Antibody Fv design against a MarR family transcriptional regulator from Priestia

Target sequence: MNDESKDWRRHLSQKESLICFRLSLDMMKEERINLTEKEMMEVCGYKHMKSFKNHLSKLIEKGIIVIKKDEDYVDKPYCFDPDYVEYNEVGPRMYFRPLRNLQYTT

Starting Fv, with each chain numbered sequentially: VH: EVQLVESGGGLVQPGGSLRLSCAASGFTYPGPRAHWVRQAPGKGLEWVASINLYIGGTSYADSVKGRFTISADTSKNTAYLQMNSLRAEDTAVYYCARDALDKYEYDQYFAYWGQGTLVTVSS VL: DIQMTQSPSSLSASVGDRVTITCRASQSIGSNLAWYQQKPGKAPKLLIYSASTLQSGVPSRFSGSRSGTDFTLTISSLQPEDFATYYCQQLYSRPYTFGQGTKVEIK

Computed backbone of the complex, before any changes:
């Protein structure tokens, strides 16, 4: 890996991006994903929870998805970080800002 | 052993600028975010800003929006806080903090803190 | 913004006493609350996260609990090293607000 390894933190994999897009269609108030973990797996097209959770854990490690425990949503603990959500007349959707404040060296 | 070391504090006049640094080392299970928290003399803790080190999202307390900028240089394992248009009420010890992921709960929390650096804004 | 109202602002107690500190959120935050200990001249130290989970290395005399939007930090038998200021913090939504702090003084 050359300098591209220093840029991986700014970049979601193609699968990670597709997961974010699909899950964002079921976003509710306060950026909560209105789906159980099993439903998340199913709508993202995964047949096996282990495979789905491997990708989900990467989104959590990157801070795109956060866990917010709430007794009103015990089986739906996953939220998008609001820094990556914008709202319009259609509703909320994901977006990512450029990493202007990060500096890289060669 | 995780260490966070702040630097760059000092005495500055109102309207002036300072840049704080937070050098990090020793992480085994780093979380994705760095934070700045300040504490005015004799007062409580106030969250100031956060940055996501992977994808660059930033957020700020209303009291500092437009004046402070959080950034990071991942090659140096260092976060920064650029403070412009400083006011007397910005006088505080500034701590950097990092979250960590609990592998069983995936909770966010400010698990690691530096020792703080003092910023004094006075005429 | 979510306000965190912490009480009391200070207290004095003897070694061995049971000490209770409370924090109330202005809206539901689930269990997304942390407790910190700060000794004079030192950085805060995480004690409890997720309202009731003890951080590794924290003595078992510390405990946390939740009832609705009311959160409690309890020290079951106060020790001399527990002289400190204690803060709650909500981590449900930005800004990640802290309570005003509770200073615990040992008689």
């Amino acid at each position: 890996m050359n300098d591209e390894s220093k840029d991986w933190r700014r970049h979601l994999s193609q699968k990670e991006s597709l997961i974010c897009f699909r899950l964002s269609l079921d976003m509710m108030k306060e950026e909560r994903i209105n789906l159980t973990e099993k439903e998340m797996m199913e709508v993202c097209g995964y047949k096996h929870m282990k495979s789905f959770k491997n990708h989900l854990s990467k989104l959590i490690e990157k801070g795109i998805i956060v866990i917010k425990k709430d007794e009103d949503y015990v089986d739906k603990p996953y939220c998008f970080d609001p820094d990556y959500v914008e709202y319009n007349e259609v509703g909320p959707r994901m977006y990512f800002r450029p990493l202007r404040n990060l500096q890289y060296t060669t | 052993e995780v260490q966070l070391v702040e630097s760059g504090g000092g005495l500055v006049q109102p309207g002036g600028s300072l840049r704080l640094s937070c050098a990090a080392s020793g992480f085994t299970y780093p979380g994705p975010r760095a934070h700045w928290v300040r504490q005015a003399p004799g007062k409580g803790l106030e969250w100031v800003a956060s940055i996501n080190l992977y994808i660059g999202g930033t957020s700020y307390a209303d009291s500092v929006k437009g004046r402070f900028t959080i950034s990071a240089d991942t090659s140096k394992n260092t976060a920064y806080l650029q403070m412009n248009s400083l006011r007397a009420e910005d006088t505080a010890v500034y701590y950097c903090a990092r979250d960590a992921l609990d592998k069983y709960e995936y909770d966010q929390y400010f698990a690691y803190w530096g020792q703080g650096t003092l910023v004094t804004v006075s005429s | 913004d979510i306000q965190m109202t912490q009480s009391p602002s200070s207290l004095s107690a003897s070694v061995g006493d049971r000490v209770t500190i409370t924090c109330r959120a202005s809206q539901s935050i689930g269990s997304n609350l942390a407790w910190y200990q700060q000794k004079p001249g030192k950085a805060p130290k995480l004690l409890i996260y997720s309202a009731s989970t003890l951080q590794s290395g924290v003595p078992s005399r510390f405990s946390g609990s939740r009832s609705g939007t009311d959160f409690t930090l309890t020290i079951s038998s106060l020790q001399p090293e527990d002289f400190a200021t204690y803060y709650c913090q909500q981590l449900y939504s930005r800004p990640y607000t802290f309570g005003q702090g509770t200073k615990v003084e040992i008689k």

All structures here are generated by a model, and the effects on binding are predicted from those interfaces rather than measured.

The first trial mutates heavy-chain Arg33 to Lys, Asn52 to Gln, Leu53 to Thr and Asp107 to Pro, and comes out behind the starting design in the prediction. Originally, Arg33 forms a salt bridge with target Asp81, Asn52 hydrogen-bonds to target Tyr84 and the Lys62 backbone, and Asp107 pairs with target Lys69. Leu53 has no steady contact. The variant cannot be placed reliably, so disruption of these polar contacts is only a possible cause.

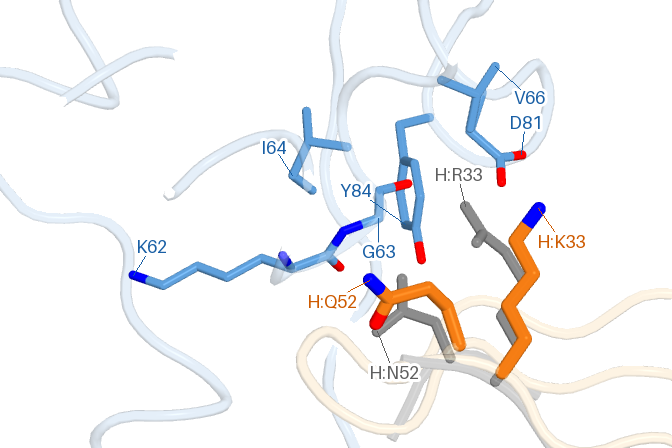
Heavy-chain Asn52 to Gln and Arg33 to Lys, overlaid on the earlier pose near target Lys62, Asp81 and Tyr84, with old side chains gray, new ones orange and target residues blue. The close-ups each come from a single predicted structure, whose polar contacts are dashed; some don't hold up in repeat predictions, and the text doesn't count them.

Heavy-chain Asn52 to Gln with light-chain Arg94 to His also falls behind, with no dependable pose. Gln may be too long for the hydrogen bonds of Asn52, and the mostly neutral His is a poor substitute for an Arg bridging target Asp81 and Asp83.

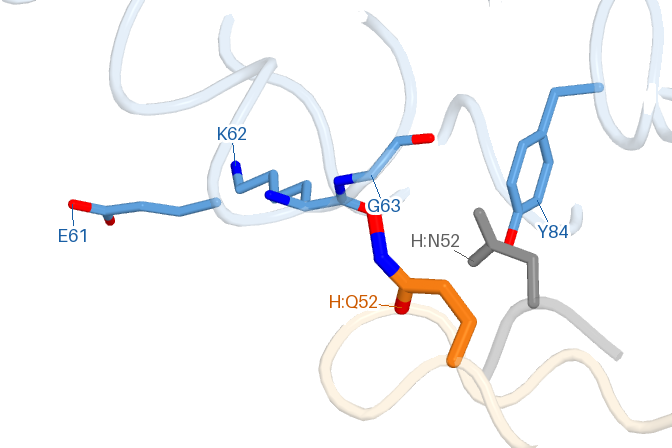
Heavy-chain Asn52 to Gln beside target Lys62, Gly63 and Tyr84.

Heavy-chain Arg33 to Leu and light-chain Ile29 to Gly come out behind, and the binding mode is again uncertain. Leu can neither pair with target Asp81 nor hydrogen-bond to the Gly63 backbone as Arg33 does. Ile29 only grazes target Lys69, although Gly could loosen its loop.

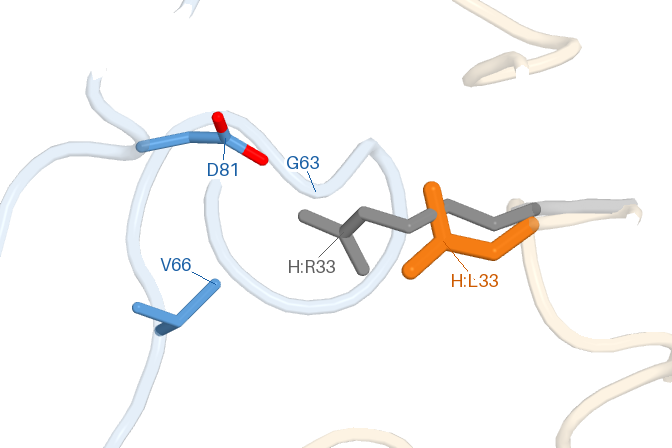
Heavy-chain Arg33 to Leu, overlaid on the earlier pose near target Gly63, Val66 and Asp81.

Mutating heavy-chain Asn52 to Trp and Leu101 to Val puts the design behind in the prediction. No convincing pose emerges. Trp may crowd the site by target Lys62 and Tyr84, while Val has less reach toward target Glu61, against which Leu101 packs.

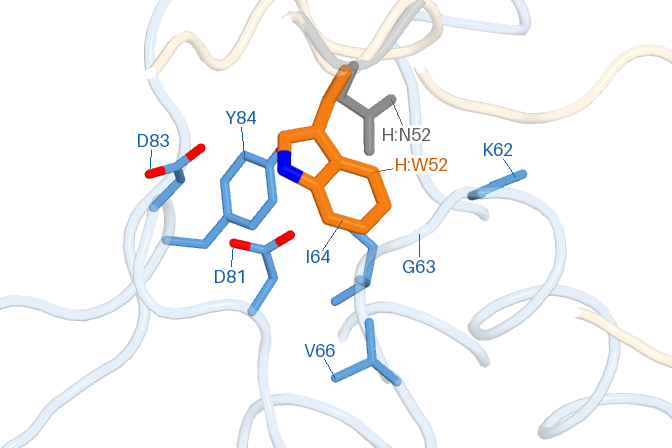
Heavy-chain Asn52 to Trp, overlaid on the earlier pose near target Lys62, Gly63 and Tyr84.

Heavy-chain Ile55 to Leu and Leu101 to Ile come out far ahead, and this variant becomes the parent sequence. In CDR-H2, Leu55 keeps the packing on target Ile64 and Tyr84, extends it to Trp8 and Lys62, and gains a backbone hydrogen bond to target Tyr104. Ile101 rests on target Glu61 as Leu did. Branching farther from the backbone may let Leu55 fill this largely hydrophobic patch better, though neither mutation is tested alone.

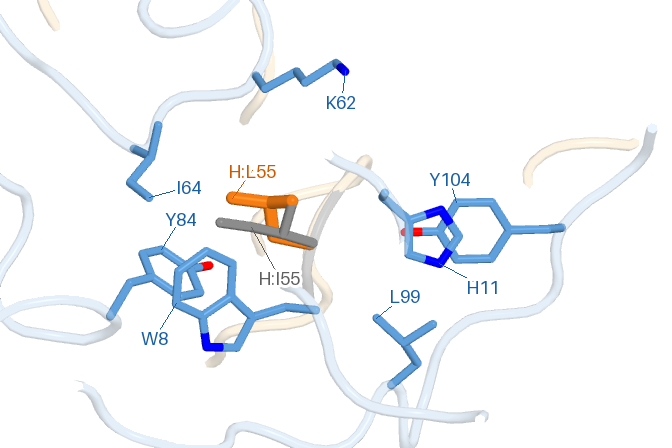
Heavy-chain Ile55 to Leu among target Trp8, Lys62, Ile64, Tyr84 and Tyr104.

With heavy-chain Lys103 to Trp and light-chain Asn32 to Asp, the prediction falls far behind the parent sequence. Neither residue at 103 holds a contact. Asp32 still packs on target Lys68 but loses the hydrogen bond Asn makes to the Lys69 backbone, and light-chain Tyr92 stops packing on Lys68. The new charge finds no salt bridge to compensate in this model.

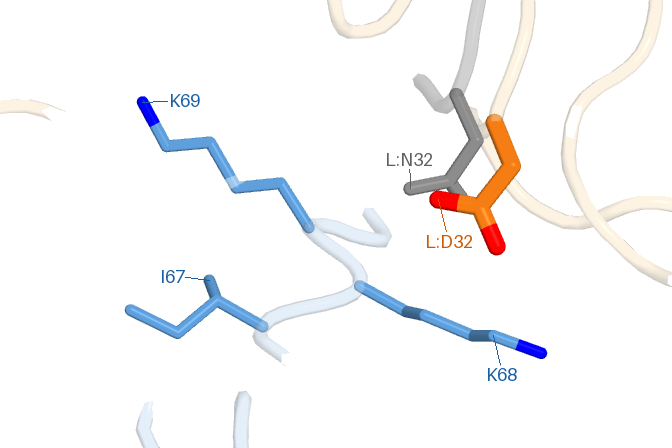
Light-chain Asn32 to Asp beside target Ile67, Lys68 and Lys69.

Heavy-chain Arg33 to Asn and Tyr54 to Arg also come out far behind. Arg33 only brushes target Gly63, Val66 and Asp81 in the current parent sequence, and the shorter Asn loses touch. Arg54 keeps the packing on target Lys62 and hydrogen-bonds to the Glu61 backbone, but placing a positive charge beside that lysine may be costly.

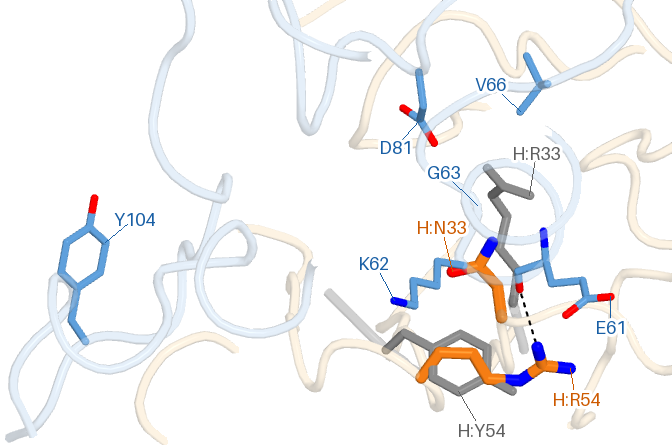
Heavy-chain Tyr54 to Arg and Arg33 to Asn near target Glu61, Lys62 and Asp81.

The next trial, heavy-chain Lys103 to Tyr with light-chain Asn32 to Tyr, lands behind. Position 103 stays out of steady contact. Tyr32 hydrogen-bonds to the backbone of target Lys68 as well as Lys69, but light-chain Ser31 loses its backbone bond to Lys69 and light-chain Arg66 leaves target Glu71. The larger ring may displace its neighbors.

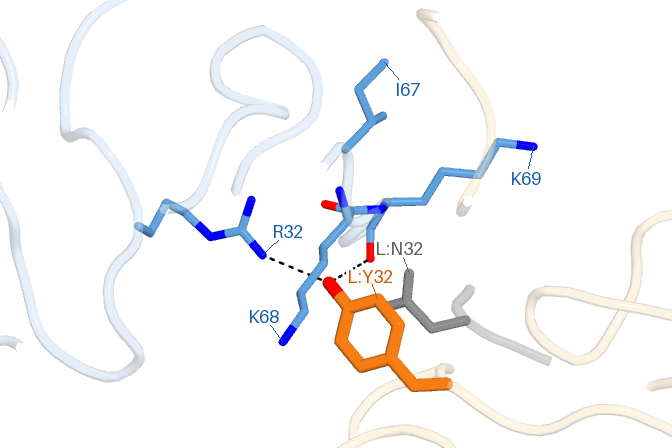
Light-chain Asn32 to Tyr near target Arg32, Lys68 and Lys69.

Heavy-chain Tyr54 to Leu and Tyr104 to Gln, together with light-chain Tyr92 to Phe and Arg94 to Tyr, come out far behind in the prediction. Leu54 still packs on target Lys62, and position 104 makes no steady contact either way. The clearer losses are in CDR-L3: Phe92 lacks the hydroxyl that bonds to target Glu30, and Tyr94 gives up the salt bridges to target Asp81 and Asp83.

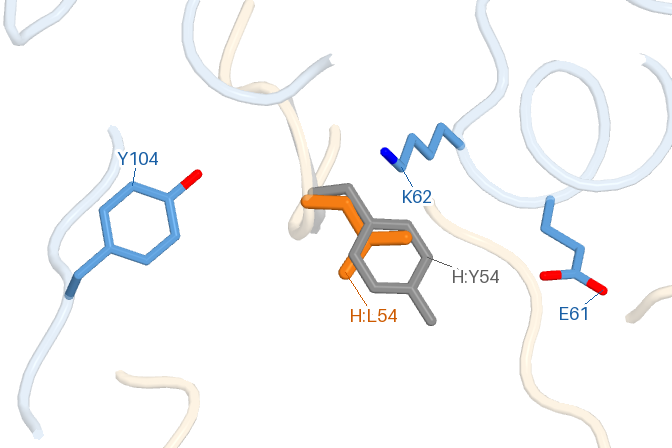
Heavy-chain Tyr54 to Leu near target Glu61, Lys62 and Tyr104.

Heavy-chain Tyr54 to Trp with light-chain Ser28 to Phe finishes behind. Trp54 packs on target Lys62 just as Tyr does, and Phe28 makes a new contact with target Asp70, an unpromising partner for a nonpolar ring. Light-chain Asn32 also loses its bond to the target Lys69 backbone, which may contribute.

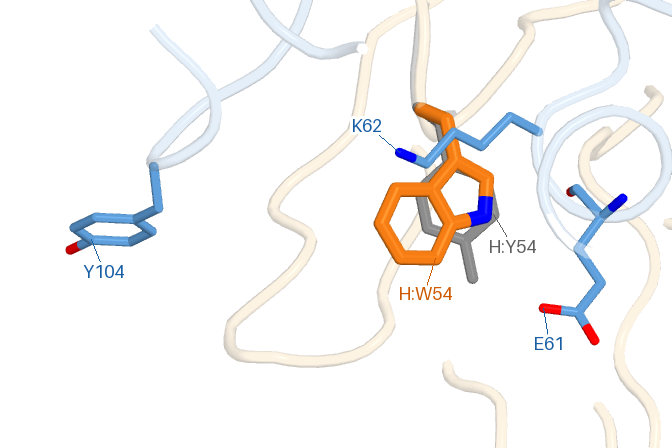
Heavy-chain Tyr54 to Trp near target Glu61, Lys62 and Tyr104.

Heavy-chain Pro32 to Tyr and light-chain Gly30 to Asn leave the design far behind, without a trustworthy pose. Pro32 fits against target Lys62 and Gly63 at the end of a helix, while Gly30 skims target Lys69 and Asp70. Either site may lack room for a larger residue.

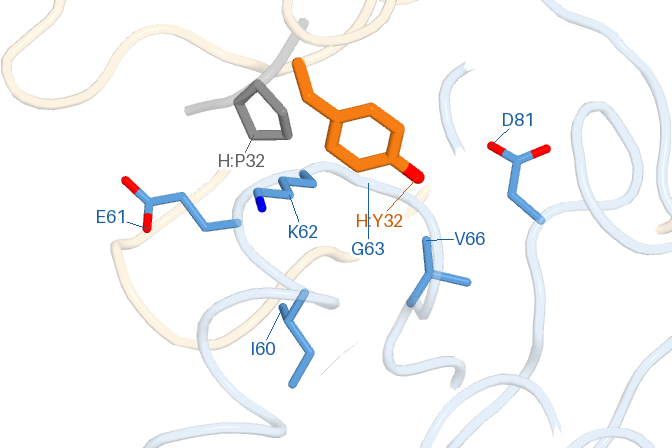
Heavy-chain Pro32 to Tyr near target Glu61, Lys62 and Gly63.

Heavy-chain Ile51 to Phe and Asp107 to Asn, plus light-chain Gly30 to Ala and Tyr92 to Arg, come out behind. The Fv shifts on the target. Arg92 trades the contacts of Tyr with target Glu30 and Lys68 for a salt bridge to Glu31 and packing on Pro82, while Ala30 meets Glu30. Phe51 loses the packing of Ile on target Asn101, and position 107 has no steady contact before or after. The new contacts apparently do not repay those lost.

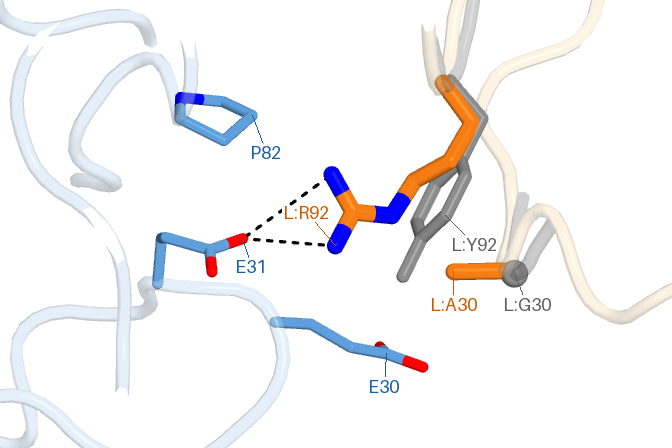
Light-chain Tyr92 to Arg and Gly30 to Ala near target Glu30, Glu31 and Pro82, with the old binder overlaid on the new pose.

Light-chain Ser28 to Arg and Asn32 to Asp come out ahead in the prediction and are carried into the parent sequence. Where Ser28 has no steady contact, Arg forms salt bridges with target Glu30 and Asp70. Asp32 again loses the bond to the target Lys69 backbone, but this time pairs with Lys68. Since Asp32 also appears in a variant that falls far behind, its value seems to depend on the accompanying mutations.

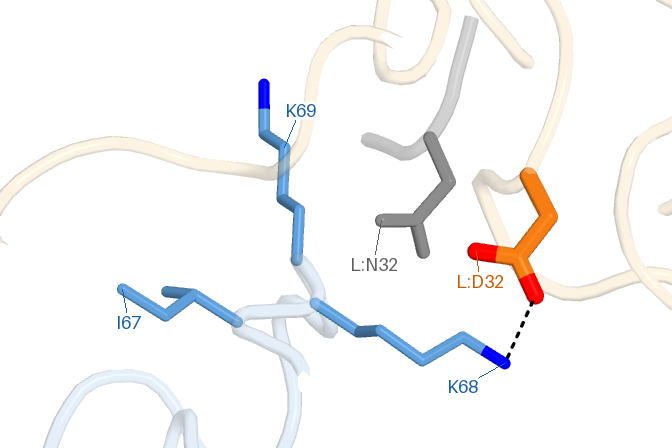
Light-chain Asn32 to Asp beside target Ile67, Lys68 and Lys69.

Heavy-chain Tyr54 to Phe, Lys103 to Trp, Tyr104 to Glu and Asp107 to Ser move the prediction ahead, giving a new parent sequence. Phe54 packs on target Glu61 as well as Lys62, though its backbone bond to target Tyr104 is lost. In CDR-H3, Trp103 now lies against the target helix at Ser57, Ile60 and Glu61, and Glu104 just reaches target Lys69. Ser107 keeps the backbone pairing with the target strand at Ile67 and adds a side-chain hydrogen bond. Trp103 finds no such contact in its earlier trial, so the neighboring mutations may help position it.

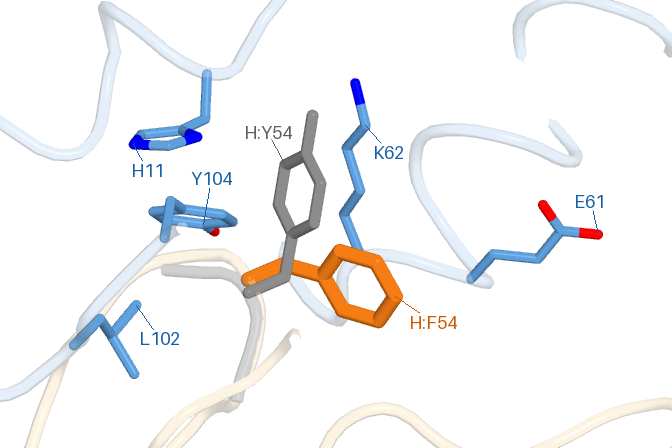
Heavy-chain Tyr54 to Phe near target Glu61, Lys62 and Tyr104.

Heavy-chain Glu105 to Leu with light-chain Tyr92 to Leu comes out behind. Leu105 retains the backbone bond to target Lys69 and adds packing, but removes a negative charge near that lysine. Leu92 still touches target Glu30 but cannot hydrogen-bond to it. Either polar loss could explain the result.

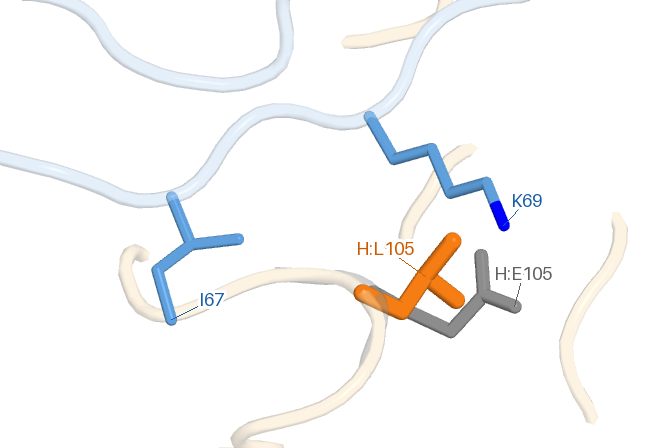
Heavy-chain Glu105 to Leu beside target Ile67 and Lys69.

The best design overall has heavy-chain Phe54, Leu55, Ile101, Trp103, Glu104 and Ser107 with light-chain Arg28 and Asp32. It comes out far ahead of the starting design in the prediction, with a confidently modelled interface.

Final sequence: VH: EVQLVESGGGLVQPGGSLRLSCAASGFTYPGPRAHWVRQAPGKGLEWVASINLFLGGTSYADSVKGRFTISADTSKNTAYLQMNSLRAEDTAVYYCARDAIDWEEYSQYFAYWGQGTLVTVSS VL: DIQMTQSPSSLSASVGDRVTITCRASQRIGSDLAWYQQKPGKAPKLLIYSASTLQSGVPSRFSGSRSGTDFTLTISSLQPEDFATYYCQQLYSRPYTFGQGTKVEIK

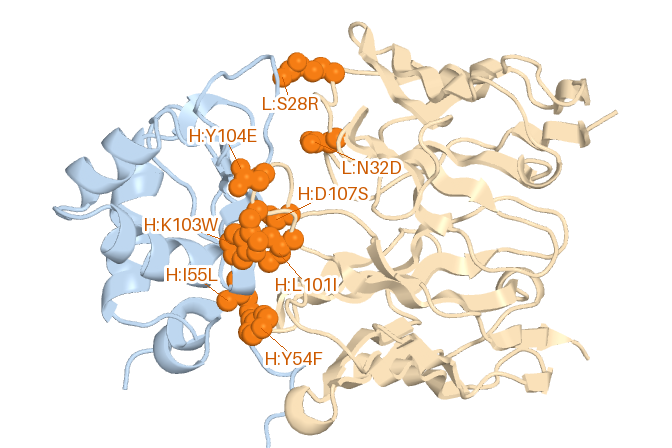
The final complex, with the target pale blue, the binder pale orange and side chains that differ from the start as orange spheres.

Against this target, the predictions favor nonpolar packing from the heavy chain: Leu55 on target Trp8, Ile64 and Tyr84, and Phe54, Ile101 and Trp103 along the helix from Ser57 to Lys62. They also favor a small polar residue at heavy-chain 107, where CDR-H3 pairs with the backbone of target Ile67. Heavy-chain framework residues 71 to 74 add contacts with the target's C-terminal tail.

Elsewhere, the predictions favor complementary charges: light-chain Arg28 and Arg66 at the acidic patch of target Glu30, Asp70 and Asp72, light-chain Asp32 at target Lys68 when Arg28 accompanies it, and heavy-chain Arg33 and light-chain Arg94 at target Asp81. The changes to avoid are added bulk at heavy-chain Pro32 or Asn52, replacement of heavy-chain Arg33 or light-chain Arg94, and loss of the light-chain Tyr92 hydroxyl that bonds to target Glu30. Every trial combines mutations, so these preferences are inferred from the contacts and the pattern of outcomes.